# Fitting a minibinder to polyhydroxyalkanoic acid synthase

How do you cover a patch of oily side chains when charged groups line its edge? Burying nonpolar surface pays, but burying a charge without a partner costs, so a binder has to match both shape and polarity. That is the problem at our site on polyhydroxyalkanoic acid synthase from Litoribrevibacter albus.

Here is the target sequence, which may be one domain of the enzyme: MSFDKGQFVENPCFRVECSAFNPRWFSGMAKISVKKDHNLGLEQALKDAEQLALMLADRFDAKYEWKGNKLVFHRTGVKGFLDVTETTLEIHVELALLMRPFKAVVEREIHNYLEKELR

And here is our starting binder, 85 residues long: DEEEFFEELNERMYKIYEDILKKAAGEEVAEKFKELYREYKRKNIRSPMNWYVNAIQEIMESALSPEKEEEVLEMFEEFFDKFEQ

Predicted starting complex, target first:
């Protein structure tokens, strides 16, 4: 549905970025991976995860969508997901080469949110 | 105070990117980046952090050959590798 011929050439990649980007953009990526235990229950954890996803999506001018208990977001240079269970919330963010200077800020914001909201 | 922190971070990041573009691709390319940054600041004072990716991509597509683009990205990677240690 979101695939148009102008956005998705013969390359089998996901998005228009595959045809427009030098592969070097994804060399030297930074990864953020945070996992936190919680005792909030699934419903509350999903609500908290959605608020975190909103914050991250706003930082990256991205949109998020639900895939089951997982929130997925992506945009040029950034992709990630939040995975929620009854007892854990796990966050993964991948930053392209040019976004590497922002790794520390993004990681700090994630940790600050989790320390404040998930105890 | 958090707004002041992000503004200072944003300007430091701008200087890093401008310096690398200047060294890798020359002053004319760095000036194009500077013009994009002035427009960005005028229009929206709290733009998303990924603006730099979009701006550099625009410059590479409009002003650089594929070979030069590769050299620029290599210089960014080398700089960030040193910076993160």

On the target, Phe21, Trp25, Leu97, Leu98, Met99, Pro101, Phe102 and Val105 supply the nonpolar surface, with Arg24, Arg59, Asp61, Arg75, Arg100 and Arg108 around it. The binder meets them with helices 1, 3 and 4.

Every structure and binding outcome you will hear about is computed, and none is measured. A script picks the replacements, always in the binder, and each candidate is built on and compared with the best design so far, the incumbent.

## Val53Leu

Val53Leu leaves predicted binding essentially unchanged. From helix 3, the valine touches the target's Trp25, Leu98 and Met99, and leucine keeps only the latter two. Elsewhere, contacts come and go, so the larger side chain seems to be tolerated without adding anything. The starting design remains the incumbent.

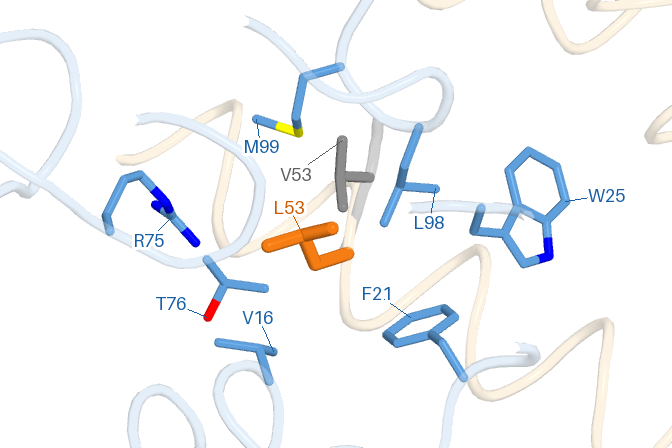
Val53Leu near the target's Trp25, Leu98 and Met99, with the old side chain gray, the new one orange and target residues blue. Here and below, any dashes link polar atoms that lie close in one sampled model; only those that persist from model to model count as bonds in the text.

## Tyr17His + Met49Asn + Leu73Tyr

With Tyr17His + Met49Asn + Leu73Tyr, predicted affinity is lower, and we discard the candidate. The model cannot place it confidently, so we have no new contacts to read. In the incumbent, all three positions cover nonpolar surface, Met49 lying against the target's Met99, Phe102 and Val106. A polar asparagine plausibly suits that spot poorly, but we cannot divide the blame.

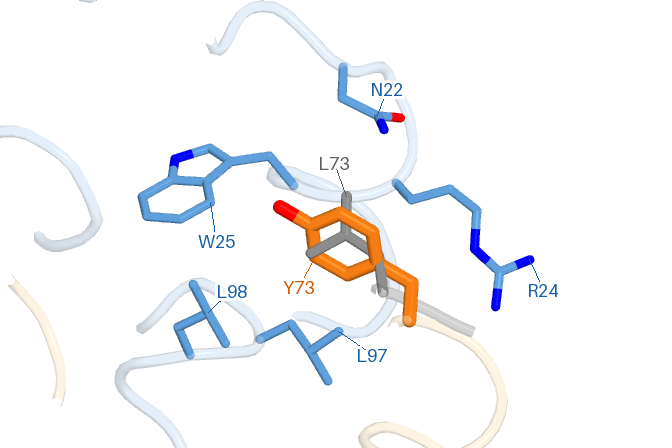
Leu73Tyr beside the target's Arg24, Trp25 and Leu97.

## Tyr17Trp

Tyr17Trp is predicted to improve binding greatly. The tyrosine, on helix 1, touches the target's Leu98 and Pro101 and hydrogen bonds to the Leu98 backbone. Tryptophan gives those up and rests against the target's Trp25 as the pose shifts. The binder's Phe5 also reaches Val105, and its Asn50 hydrogen bonds to Arg75.

We can credit this one replacement, though the benefit may come from the new seating as much as from two large aromatic rings meeting. This is our new incumbent.

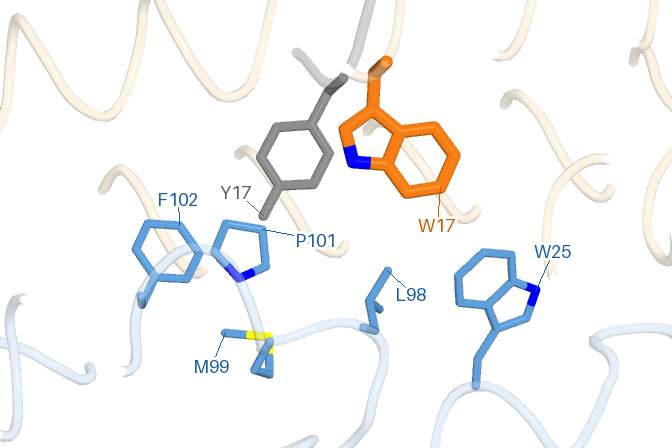
Tyr17Trp with the target's Trp25, Leu98 and Pro101.

## Glu61Arg

After Glu61Arg, predicted binding is about the same. Neither side chain holds a steady contact from this helix 3 position, which probably explains why reversing the charge matters so little. We keep the glutamate.

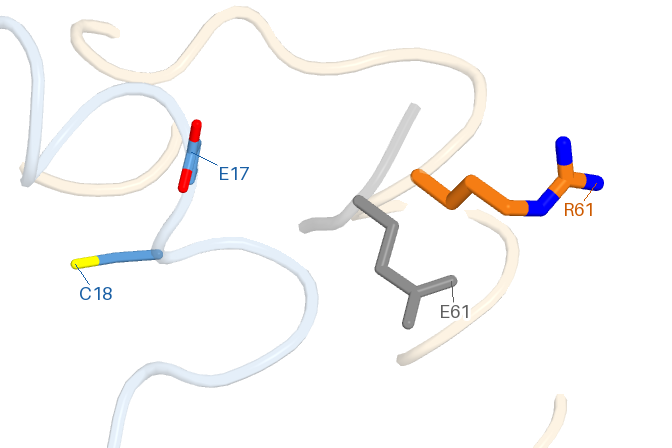
Glu61Arg near the target's Glu17 and Cys18.

## Phe6Leu + Asn10Phe + Glu69Leu

For Phe6Leu + Asn10Phe + Glu69Leu, predicted binding is sharply reduced. Position 6 loosens its contact with the target's Arg59, while the new Phe10 finds Phe102. On helix 4, Glu69 hydrogen bonds to the target's Trp25 and Asn22 backbone; leucine cannot, and leans on Phe21 instead. The pose shifts, and the binder's Val72 and Phe76 leave Trp25. Losing that polar anchor is a plausible cause, and the incumbent stays.

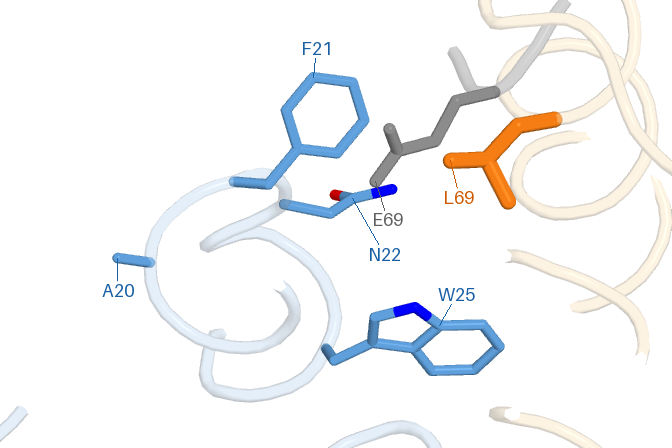
Glu69Leu beside the target's Phe21, Asn22 and Trp25.

## Asp1Ser + Glu70Ala + Phe76Leu

Predicted affinity is much lower with Asp1Ser + Glu70Ala + Phe76Leu. The terminal serine only grazes the target. Alanine removes Glu70's salt bridge to the target's Arg24, and leucine at 76 keeps Trp25 and Leu97 but no longer reaches Pro101. Either helix 4 loss could matter, and we take none of these forward.

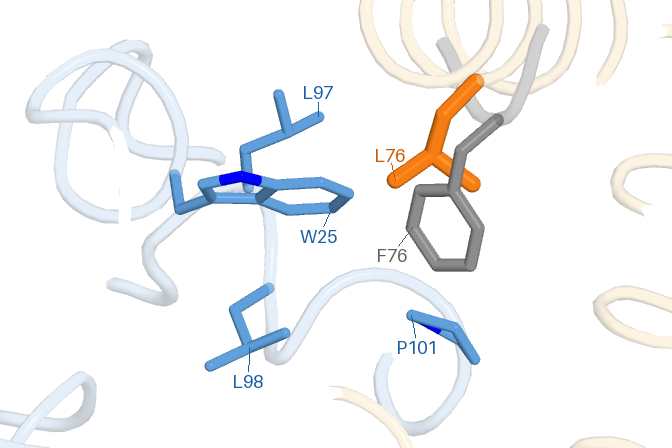
Phe76Leu among the target's Trp25, Leu97, Leu98 and Pro101.

## Asn50His + Met60Ile + Phe76Asp

Asn50His + Met60Ile + Phe76Asp is predicted to impair binding severely, and the incumbent stands. No reliable pose emerges. In the incumbent, Asn50 hydrogen bonds to the target's Arg75, Met60 covers Phe21 and Trp25, and Phe76 sits in a nonpolar hollow. A carboxylate there would be costly to strip of water, though that is only an inference.

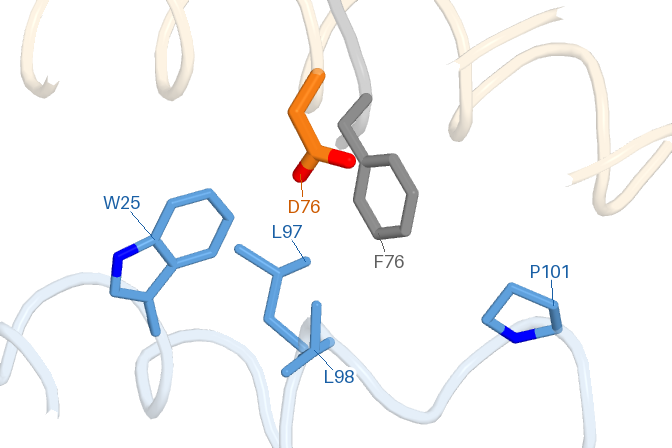
Phe76Asp with the target's Trp25, Leu97, Leu98 and Pro101.

## Glu74Ser + Phe76Val + Asp81Asn

With Glu74Ser + Phe76Val + Asp81Asn, predicted binding is reduced. Ser74 and Asn81 gain hydrogen bonds to the target's Arg24 and Arg100, respectively. But valine, like leucine before it, falls short of Pro101. New bonds at the rim apparently do not make up for thinner packing, so we set this candidate aside.

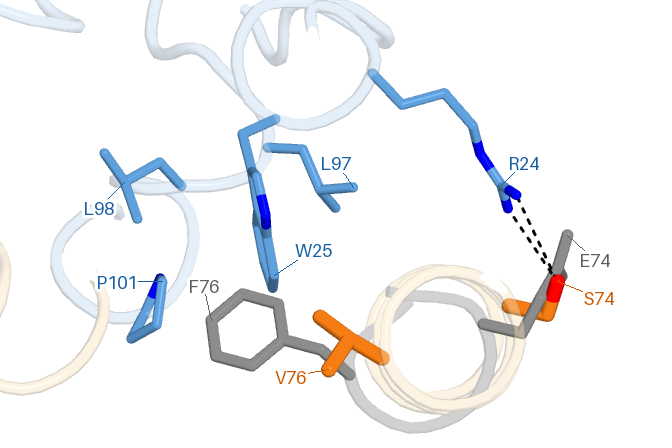
Phe76Val and Glu74Ser near the target's Arg24, Trp25, Leu97 and Pro101.

## Glu2Ala + Leu9Ile + Leu73Tyr

For Glu2Ala + Leu9Ile + Leu73Tyr, predicted binding is improved, and all three join the incumbent. Position 2 remains marginal. Ile9 keeps the target's Phe102 and Val105, and Tyr73 keeps Arg24, Trp25 and Leu97. The binder's Phe5 adds Val106, while its Glu77 and Glu84 lose salt bridges.

The partners change so little that a closer fit is only a guess. Notice that Leu73Tyr also appeared in a losing combination, so a group's result need not describe each member.

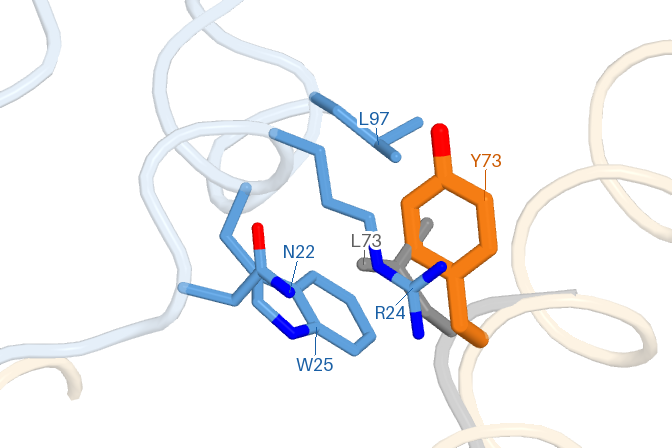
Leu73Tyr against the target's Arg24, Trp25 and Leu97.

## Asn50Leu + Asn54Ala + Ala63Ile

Asn50Leu + Asn54Ala + Ala63Ile gives lower predicted affinity and is dropped. Leucine still touches the target's Asp61 but cannot make asparagine's hydrogen bonds to Asp61 and Arg75. Positions 54 and 63 have no steady partners before or after. The pose also moves, taking the binder's Phe5 off Arg59, Val106 and Glu109, so the lost bonds may not be the whole story.

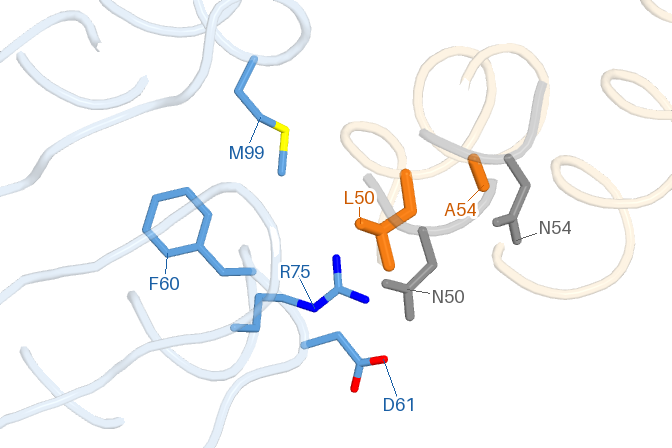
Asn50Leu and Asn54Ala, with the target's Asp61 and Arg75.

## Ile9Leu + Asn50Tyr + Val72Leu

Predicted binding is strongly reduced by Ile9Leu + Asn50Tyr + Val72Leu. Both leucines keep their predecessors' partners. Tyrosine at 50 touches the target's Asp61 but loses the hydrogen bonds to it and to Arg75. Perhaps this charged pair needs a compact polar neighbor, although we have also undone an accepted change at position 9. The incumbent holds.

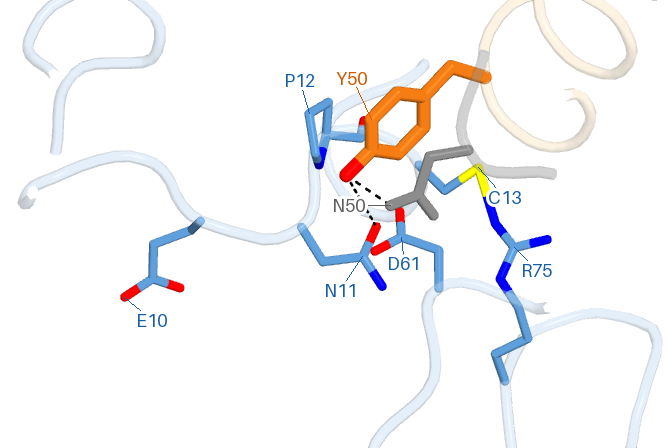
Asn50Tyr near the target's Asp61 and Arg75.

## Arg12Gln + Ile16Val + Gln57Arg

Arg12Gln + Ile16Val + Gln57Arg is predicted to impair binding. On helix 1, Arg12 hydrogen bonds to the backbone of the target's Pro101, and Ile16 rests against that proline. Both shorter replacements lose contact. Arg57 keeps the target's Phe21 and adds Ala20, seemingly too little compensation, and we move on without them.

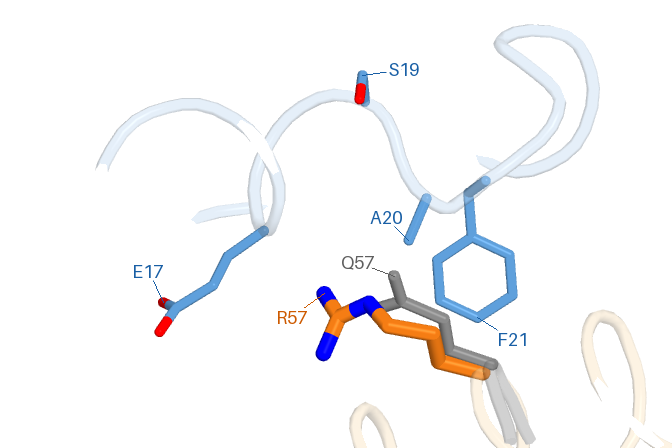
Gln57Arg beside the target's Ala20 and Phe21.

## Asn54Ala

With Asn54Ala alone, predicted affinity is lower, so asparagine stays. Neither residue has a steady target contact, and local contacts do not explain the result. Yet the pose shifts, and the binder's Phe5 again leaves Arg59, Val106 and Glu109. That cautions us against blaming Asn50Leu for the earlier candidate that shared this replacement.

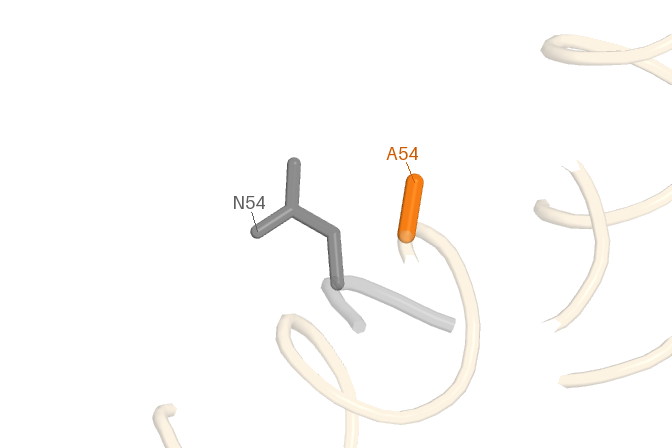
Asn54Ala, with no target residue close enough to draw.

## Tyr52Arg

Tyr52Arg brings a large drop in predicted affinity. From helix 3, the tyrosine covers the target's Leu98, Met99 and Phe102 and hydrogen bonds to the Leu98 backbone. Arginine holds none of these, and the pose shifts. A flexible, charged side chain appears to be a poor substitute for a ring on this oily surface. We retain tyrosine.

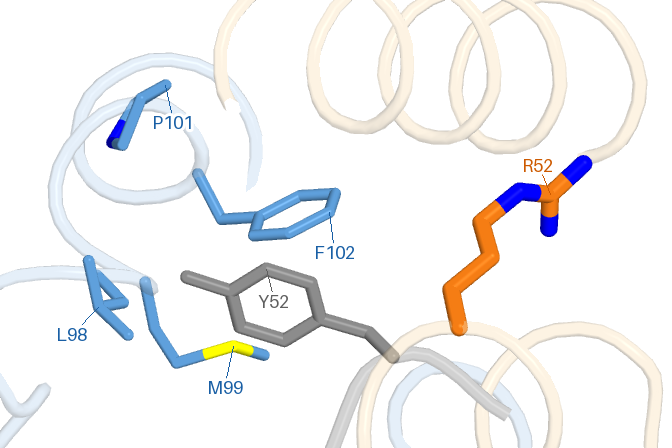
Tyr52Arg near the target's Leu98, Met99 and Phe102.

## Phe5Tyr + Phe6Gly + Glu84Leu

With Phe5Tyr + Phe6Gly + Glu84Leu, predicted binding is greatly reduced. Phe5 spans the target's Arg59, Val105, Val106 and Glu109, whereas tyrosine keeps only Val105. Glycine loses Arg59 and may loosen helix 1. As the pose moves, the binder's Glu8 loses its salt bridge to Arg108. Leu84 picks up Arg100 and Pro101, apparently not enough, and the incumbent remains.

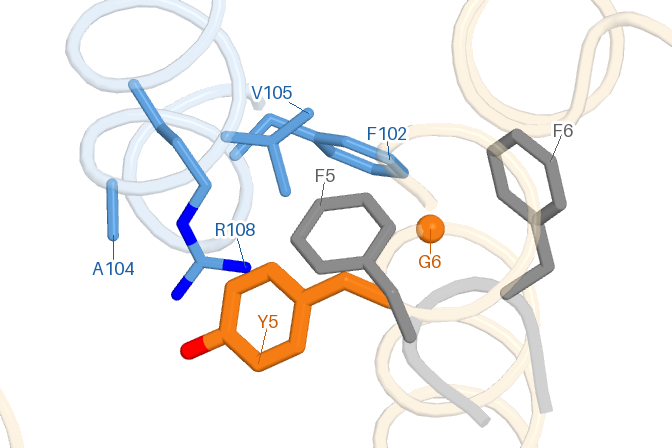
Phe5Tyr and Phe6Gly near the target's Phe102, Val105 and Arg108, with the old binder laid onto the new pose.

## Tyr52Trp + Gln57Glu + Phe76Gln

Predicted affinity is far lower for Tyr52Trp + Gln57Glu + Phe76Gln, and we discard it. In a shifted pose, Trp52 keeps the target's Met99 and Phe102 but loses Leu98 and its backbone hydrogen bond. Glu57 still touches Phe21. Gln76 hydrogen bonds to Arg100 while giving up Leu97, Leu98 and Pro101. Disturbing two central aromatic residues together probably explains much of the loss.

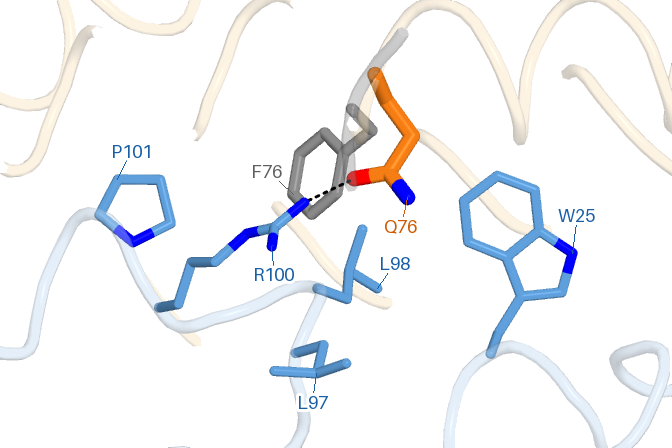
Phe76Gln with the target's Trp25, Leu97, Leu98, Arg100 and Pro101.

## Phe6Leu + Gln57Ser + Glu77Lys

Phe6Leu + Gln57Ser + Glu77Lys is predicted to improve binding and becomes the incumbent. Leu6 lets go of the target's Arg59, Ser57 keeps Phe21, and Lys77 just brushes Leu97. Those contacts hardly explain a gain. The benefit may be indirect, since the binder's Tyr52 now reaches Pro101 and its Glu69 forms a salt bridge with Arg24, though other contacts are lost.

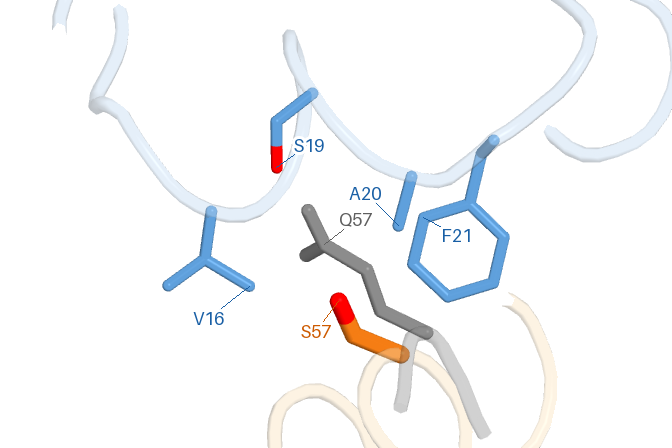
Gln57Ser beside the target's Ala20 and Phe21.

## The resulting design

That incumbent is our best design overall, carrying Glu2Ala + Phe6Leu + Leu9Ile + Tyr17Trp + Gln57Ser + Leu73Tyr + Glu77Lys. Its predicted binding is greatly improved over the start, and its interface is modelled with confidence.

Here is its sequence: DAEEFLEEINERMYKIWEDILKKAAGEEVAEKFKELYREYKRKNIRSPMNWYVNAISEIMESALSPEKEEEVYEMFKEFFDKFEQ

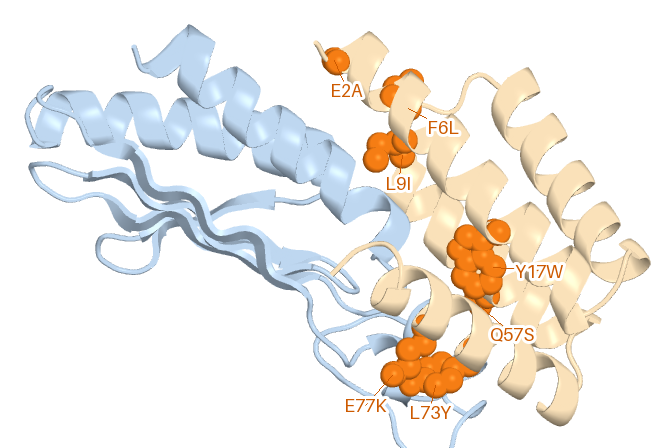
The whole final complex, with the target pale blue, the binder pale orange and side chains that differ from the start as orange spheres.

## What this target wants

The predictions favor aromatic side chains over the nonpolar center. The clearest evidence is for the binder's Trp17, against the target's Trp25, and its Tyr52, which covers the stretch around Leu98 and Phe102 while bonding to the backbone. Phe76 belongs with them, although it is only ever replaced in combination. Phe5, Ile9, Met49, Met60 and Tyr73 extend that packing.

At the rim, the predictions favor keeping polar partners in place: the binder's Asn50 for the target's Asp61 and Arg75, Glu69 and Glu70 for Arg24, Glu8 for Arg108, and Arg12 for the Pro101 backbone. This evidence comes from grouped replacements and modelled contacts, so hold it more loosely.

They disfavor arginine at binder position 52, smaller or polar residues at 76, and trading central packing for peripheral hydrogen bonds. And as Asn54 shows, a residue with no steady target contact is not always free to change.